The target is a DUF2059 domain-containing protein from Dermacoccus.

Target sequence: MSLSEKLLAPAVRPAVAADLAATIDTEVSNKRGLSGAAIKTGYAAAKKKADVPKVLNENLEQITAIFDPYWEQFGGQGDFGAYLAGRGDEVTADILKVADARAQATSRDQISKVYGSMRGKAADLIKESLPAIGATLQKHAG

Starting binder sequence: NNFKKFSSKEEFREWLKKEHKKLFSDAAAVAMLKLFEADDDAIEEVLEELKEAIEKLLEDYVSQ

In silico complex, binder last:
């Protein structure tokens, strides 16, 4: 019984996407200081050009598929967010594979250079958010 | 006022360049959630907007 099978059910899927979006909102809102203000600025720019719940819903198959092997090995006992955090580098690398592929596809030097310089920060932010992401997924998986 | 601790205008300018780069990287890392959907022109537009927005953020910060 995969995480995908549980979360992609039509009755559940919109709520999963909405809650993941709310989780991202909360994680961003909790960032502090000058760096936190910069992070919020970047998030606002992203939201200006995209509806985050819609993007998450449209890509939920890909998103849940990333977590399927972790959910299977987790076995449903305990805190999935903590489980993901304990494998944080592994999970983060899997999430970033999509962005890595997109960055390798571009011919624009500006995009490649920025991606190369910010990938480490993106990895850190993802790792920091894994407890919250895992908790959100587990809430819907039952 | 954070720039009061600099021994010269050059030291302050170098701090501003370094801080702008760090903050831009923070902003870009989050905006990246959009990048796998957008074409390259849209991505470059967002990155340019972020450069200006981070300059403004830093200006506001140092003027407090």
């Amino acid at each position: 019984m995969s995480l995908s099978e549980k979360l992609l059910a039509p009755a559940v899927r919109p709520a999963v996407a909405a809650d993941l979006a709310a989780t991202i909102d909360t994680e961003v809102s909790n960032k502090r200081g000058l760096s936190g203000a910069a992070i919020k600025t970047g998030y606002a720019a992203a939201k200006k050009k995209a509806d985050v719940p819609k993007v998450l819903n449209e890509n939920l198959e890909q998103i849940t598929a990333i977590f399927d092997p972790y959910w299977e090995q987790f076995g449903g006992q305990g805190d999935f967010g903590a489980y993901l955090a304990g494998r944080g580098d592994e999970v983060t690398a899997d999430i970033l594979k999509v962005a890595d592929a997109r960055a390798q596809a571009t011919s624009r030097d500006q995009i490649s250079k920025v991606y190369g310089s910010m990938r480490g920060k993106a990895a850190d932010l993802i790792k920091e958010s894994l407890p919250a992401i895992g908790a959100t997924l587990q809430k819907h998986a039952g | 006022n954070n720039f009061k601790k600099f021994s010269s205008k050059e030291e302050f300018r170098e701090w501003l360049k370094k801080e702008h780069k760090k903050l831009f990287s923070d902003a870009a890392a989050v905006a990246m959630l959009k990048l796998f959907e957008a074409d390259d022109d849209a991505i470059e537009e967002v990155l340019e907007e972020l450069k200006e927005a981070i300059e403004k953020l830093l200006e506001d910060y140092v003027s407090q």

All structures and outcomes here are computed predictions, and no binding has been measured.

The first mutant is Leu57Asn, replacing a leucine in binder helix 2 that lies against target Leu34, Ala37 and Ala38. The edit is predicted to impair binding, so the starting design remains the incumbent, the best so far and the parent of each new mutant. The asparagine only grazes target Thr41, and is probably too polar for the hydrophobic patch that leucine covers.

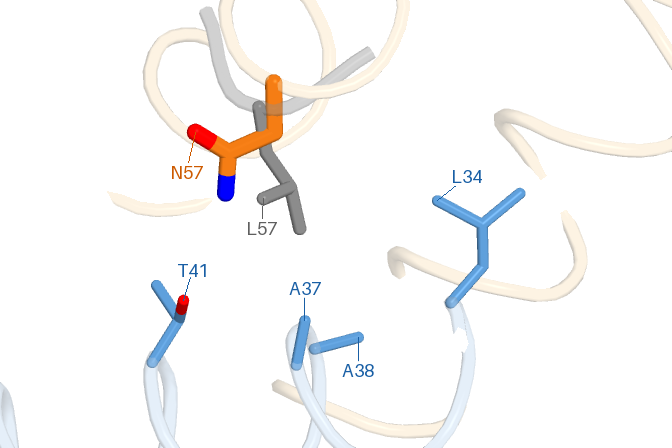
Leu57Asn, with the old side chain gray, the new one orange, and target Leu34, Ala37, Ala38 and Thr41 blue. In every panel, a dashed line is a polar contact in that particular model; the discussion ignores those that don't recur across predictions.

Ala28Arg changes a helix 1 alanine that brushes target Val114 and Met118. It comes out far behind in the prediction and is dropped. The arginine meets Val114 and hydrogen-bonds to target Ser117, but binder Phe24 loses its own contact with Val114. A long, charged side chain may disturb the packing here.

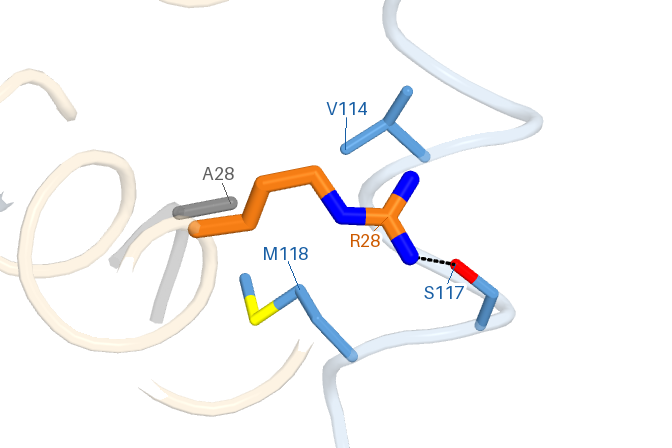
Ala28Arg beside target Val114, Ser117 and Met118.

Glu37Phe alters a binder loop residue that touches target Val55, hydrogen-bonds to Asn59 and sits near the like-charged Glu58. The edit is predicted to be tolerated, with no real gain, and the incumbent stays. The ring rests on Val55 and Asn59. Relief of charge repulsion may be offset by the lost hydrogen bond.

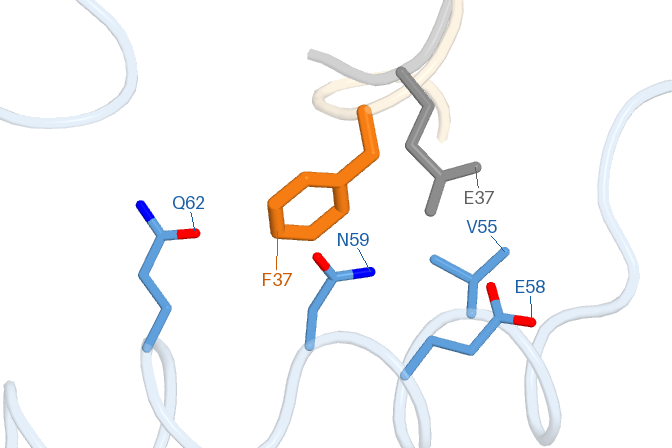
Glu37Phe with target Val55, Glu58, Asn59 and Gln62.

Leu23Phe/Ala31His/Glu37Phe combines that loop edit with two in helix 1, where the leucine contacts target Leu34 and Ala38 and the alanine contacts target Gly42. This mutant comes out behind in the prediction. Binder Phe23 trades target Ala38 for Ser35, His31 stays on target Gly42, and Phe37 meets target Asn59 and Gln62. Since Glu37Phe alone is neutral, the added bulk in helix 1 is the likelier cause.

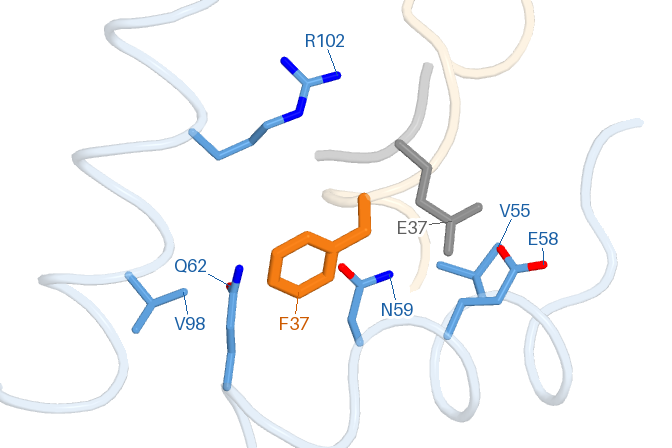
The Glu37Phe edit of the triple mutant, near target Val55, Glu58, Asn59 and Gln62.

Met32Trp enlarges a helix 1 residue that leans on target Met118. Predicted binding is essentially unchanged, and the edit is not kept. The tryptophan reaches target Arg102, Ala103, Ile111 and Tyr115 as well as Met118. There seems to be room for a ring, though the contacts do not explain why filling it brings no benefit.

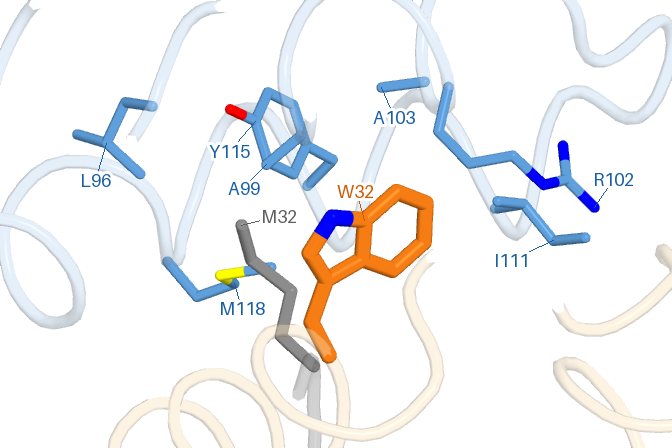
Met32Trp among target Arg102, Ala103, Ile111, Tyr115 and Met118.

Next is Asp26His/Ala38Leu/Tyr61Gln. The aspartate hydrogen-bonds to target Ser35 and forms a salt bridge with Lys121, the alanine's backbone bonds to target Arg102, and the tyrosine covers target Leu34. The set is predicted to be very damaging. The histidine touches target Ile39 and Lys121 but makes neither polar link, while the other two positions keep their partners and the leucine adds target Lys49. Losing the acid is a plausible cause, though it is not tested alone.

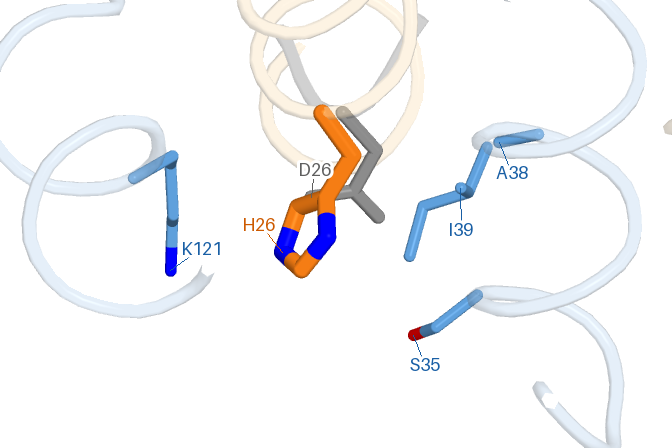
Asp26His with target Ser35, Ala38, Ile39 and Lys121.

Ala27Gln lengthens a helix 1 side chain that sits against target Ala38. It is predicted to impair binding severely. No reliable bound arrangement emerges, which suggests that glutamine does not fit where the two helices approach closely.

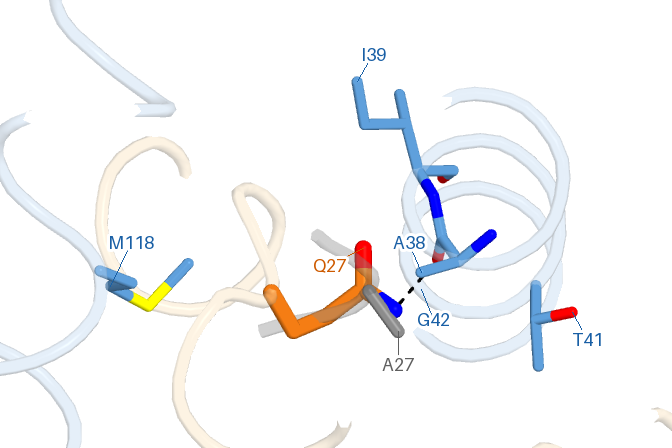
Ala27Gln near target Ala38, Ile39, Thr41 and Gly42.

Phe36Gln removes a ring in the binder loop that contacts target Val98. The mutant comes out level in the prediction, leaving the incumbent in place. The glutamine lies against target Ala99, and its backbone hydrogen-bonds to target Arg102. The ring appears dispensable.

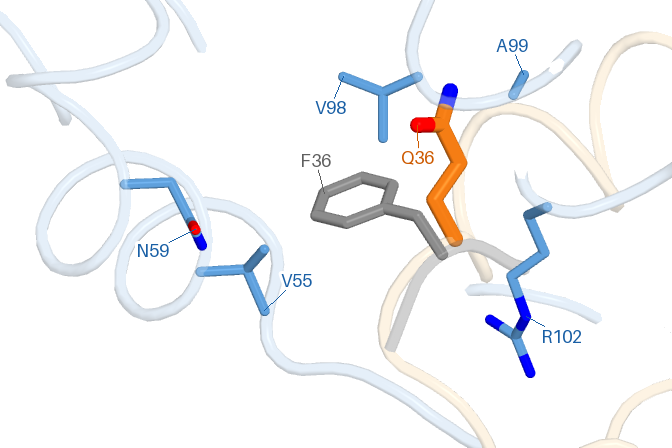
Phe36Gln beside target Val98, Ala99 and Arg102.

In Ala29Asn/Ala31Leu/Asp40Glu, the first alanine nestles among target Met118, Lys121 and Ala122, and the second faces target Gly42. The aspartate, in helix 2, pairs with target Arg102, hydrogen-bonds to Thr106 and touches Arg108 and Ile111. The prediction puts this mutant far behind. Its placement is too uncertain to read contacts from, but crowding at the alanine sites is a reasonable suspicion.

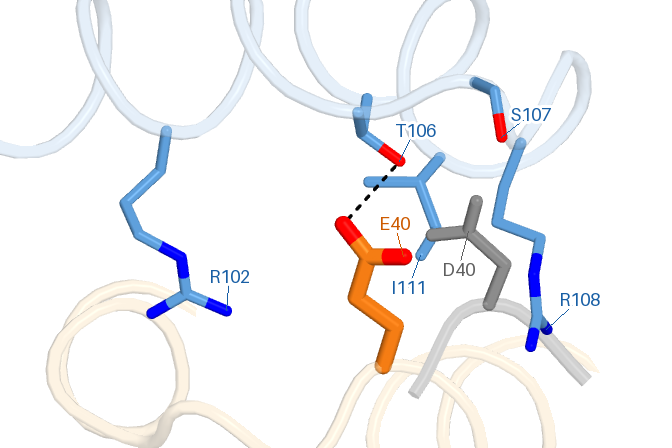
The Asp40Glu edit of the triple mutant, with target Arg102, Thr106, Arg108 and Ile111.

Asp40Glu now comes alone, lengthening the acid that pairs with target Arg102. It is predicted to be tolerated but does not displace the incumbent. The glutamate keeps target Thr106 and Ile111 and moves its salt bridge to Arg108. Either arginine seems to serve, which points to one or both alanine edits in the previous mutant.

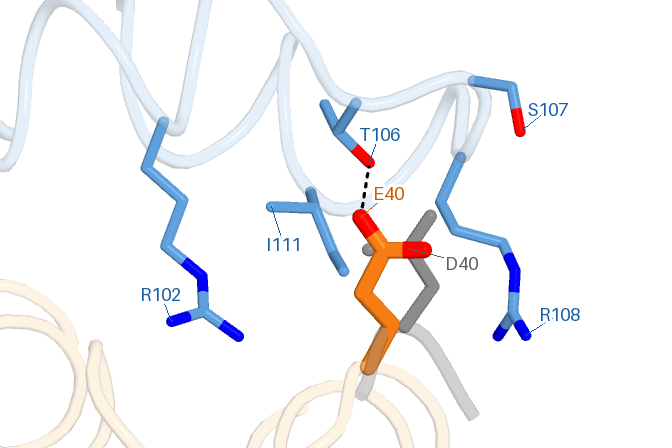
Asp40Glu alone, with target Arg102, Thr106, Arg108 and Ile111.

Phe24Ile/Val30Ile/Asp40Tyr replaces that same aspartate, along with a phenylalanine on target Val114 and a valine set against target Ile39, Gly42 and Tyr43. Together the edits are predicted to impair binding greatly, and no trustworthy complex forms. Altered helix packing or the loss of an acid beside two arginines could each be responsible.

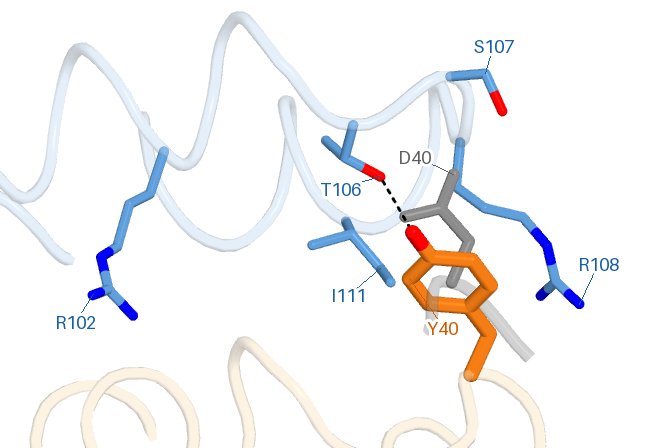
Asp40Tyr among target Arg102, Thr106, Arg108 and Ile111.

Ala27Val puts a branched hydrophobic residue in place of the alanine facing target Ala38. It comes out far behind in the prediction, and the binder cannot be placed with confidence. Since nonpolar valine fares like glutamine, size looks more important than polarity.

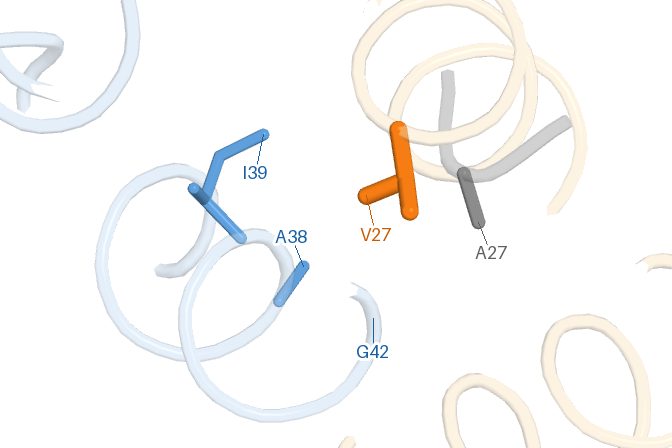
Ala27Val next to target Ala38, Ile39 and Gly42.

Phe36Pro swaps the loop ring on target Val98 for a residue that restricts the backbone. The prediction shows little change, and the incumbent stands. Proline only skims target Arg102, again suggesting that this side chain contributes little.

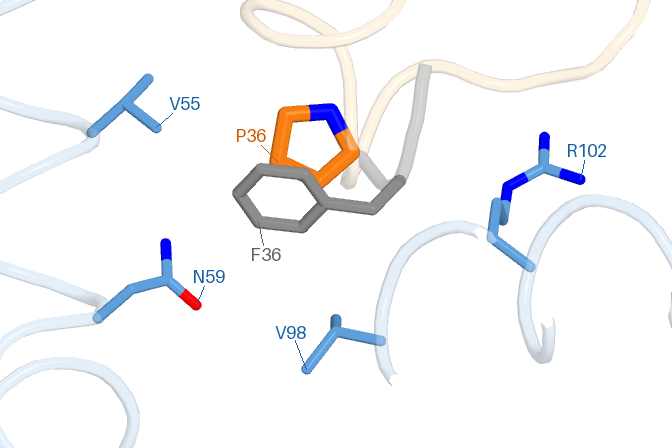
Phe36Pro with target Val55, Asn59, Val98 and Arg102.

Ala28Met/Asp39Tyr/Leu58Ile changes three residues with only glancing contacts: the alanine to target Val114 and Met118, the aspartate to Arg102, and the leucine to Leu34. The combination is predicted to be highly damaging and yields no dependable bound structure. Bulk at binder position 28 would fit the Ala28Arg result, but the edits cannot be separated.

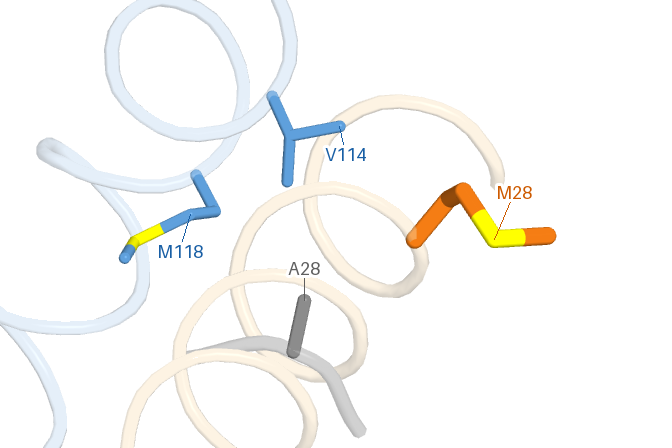
Ala28Met, with the mutant laid onto the incumbent's pose, beside target Val114 and Met118.

Val30Trp/Asp40Met/Glu49Tyr replaces the valine over target Gly42, the aspartate paired with target Arg102, and a glutamate that just reaches target Lys48. It falls far behind in the prediction, with no credible placement on the target. Tryptophan may be too large for the valine's site, and removing two acids near basic residues may add to the cost.

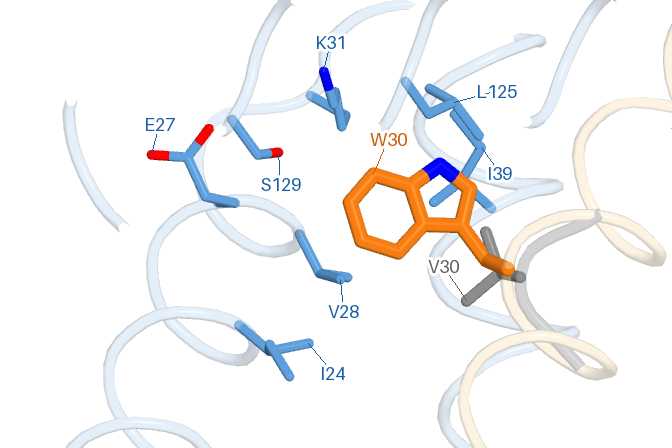
Val30Trp with target Ile24, Val28, Ile39 and Leu125.

Ala27Thr gives the residue facing target Ala38 a branch and a hydroxyl. The edit is predicted to be strongly damaging. Threonine keeps that contact and hydrogen-bonds to the backbone of target Ala38 and Gly42, but binder Glu37 loses target Val55 and Asn59. As with glutamine and valine, extra volume probably keeps the helix from seating properly.

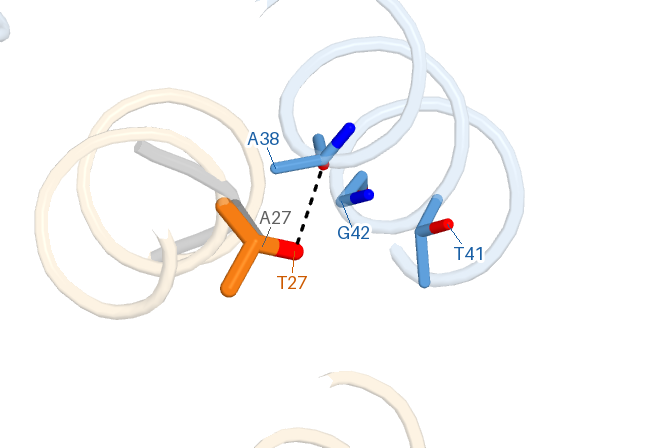
Ala27Thr against target Ala38, Thr41 and Gly42.

Glu37Asn puts a shorter, neutral amide in place of the loop acid that contacts target Val55 and Asn59 near Glu58. It is predicted to improve binding and becomes the incumbent. The asparagine keeps Val55 and sheds the repulsion, though the bond to Asn59 is absent. Binder Met32 gains target Val114, and binder Leu33 gains target Ala122 and Ile126. Glu37Phe also removes the charge and makes those gains without benefit, so a small polar side chain probably matters too.

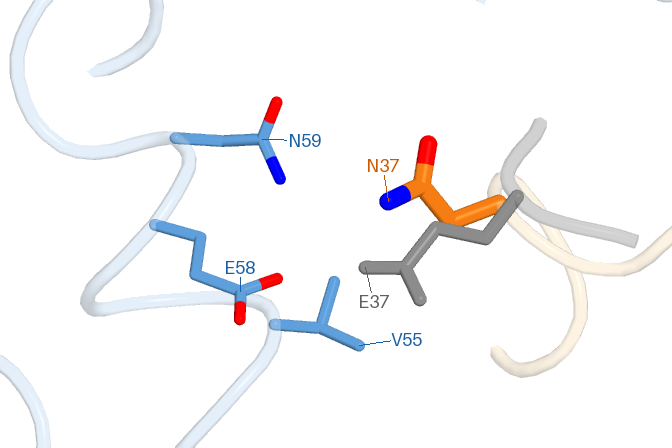
Glu37Asn beside target Val55, Glu58 and Asn59.

Asp26Glu/Met32Phe/Lys34Thr is built on the Glu37Asn incumbent. There, the aspartate engages target Ser35 and Lys121, the methionine touches target Val114, Tyr115 and Met118, and the lysine lies along target Tyr43, Ala46, Ala50 and Val52, bonding to the Tyr43 backbone. The mutant comes out ahead in the prediction, and all three edits are kept. The glutamate preserves the hydrogen bond and salt bridge while adding packing against Ser35. The phenylalanine fits among target Ala99, Arg102, Ala103, Tyr115 and Met118, and the threonine retains Tyr43 and Ala46. Fuller packing may help, but no single edit can be credited, especially as Met32Trp fills much the same space to no effect.

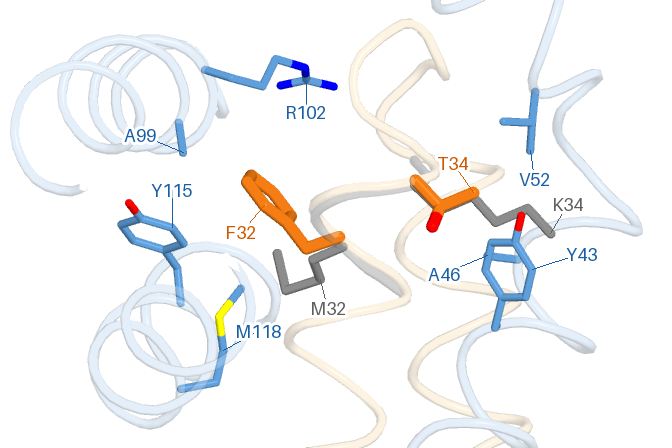
Met32Phe and Lys34Thr with target Tyr43, Ala46, Ala99, Arg102, Tyr115 and Met118.

The best design overall is Asp26Glu/Met32Phe/Lys34Thr/Glu37Asn, which comes out far ahead of the start in the prediction and has a confidently modelled interface.

Final binder sequence: NNFKKFSSKEEFREWLKKEHKKLFSEAAAVAFLTLFNADDDAIEEVLEELKEAIEKLLEDYVSQ

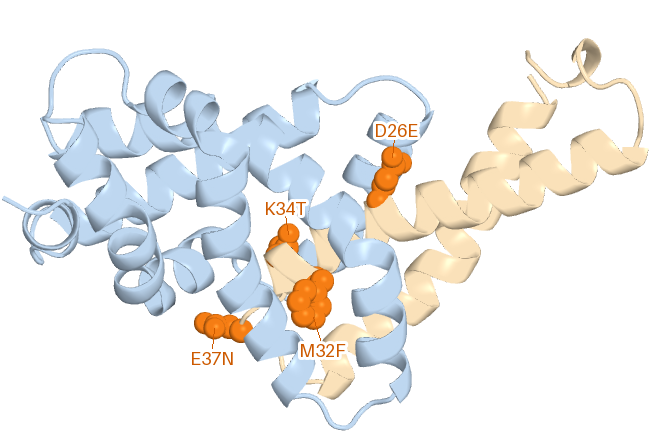
The final complex, with the target pale blue, the binder pale orange, and side chains that differ from the start as orange spheres.

Against this target, the predictions favor a binder whose helix 1 lies close to target Ala38, Gly42 and Met118. That means alanine at binder position 27, most likely at 28, and, on the evidence of combined edits only, small residues at 29, 30 and 31. Hydrophobic side chains surround this core: binder Leu23 and Leu57 cover target Leu34 and Ala38, while binder position 32 has room for an aromatic ring beside target Tyr115.

Around the edges, the favored design matches the target's charges. It has an acid at binder position 26 for target Lys121, either aspartate or glutamate serves at 40 for target Arg102 or Arg108, and further helix 2 acids meet target Arg108, Lys48 and Lys49. Near target Glu58, the predictions prefer asparagine at binder position 37 to glutamate or phenylalanine, whereas position 36 is permissive. They argue against adding bulk to the close-packed face of helix 1, making position 57 polar and, more tentatively, removing the acids that face basic target residues.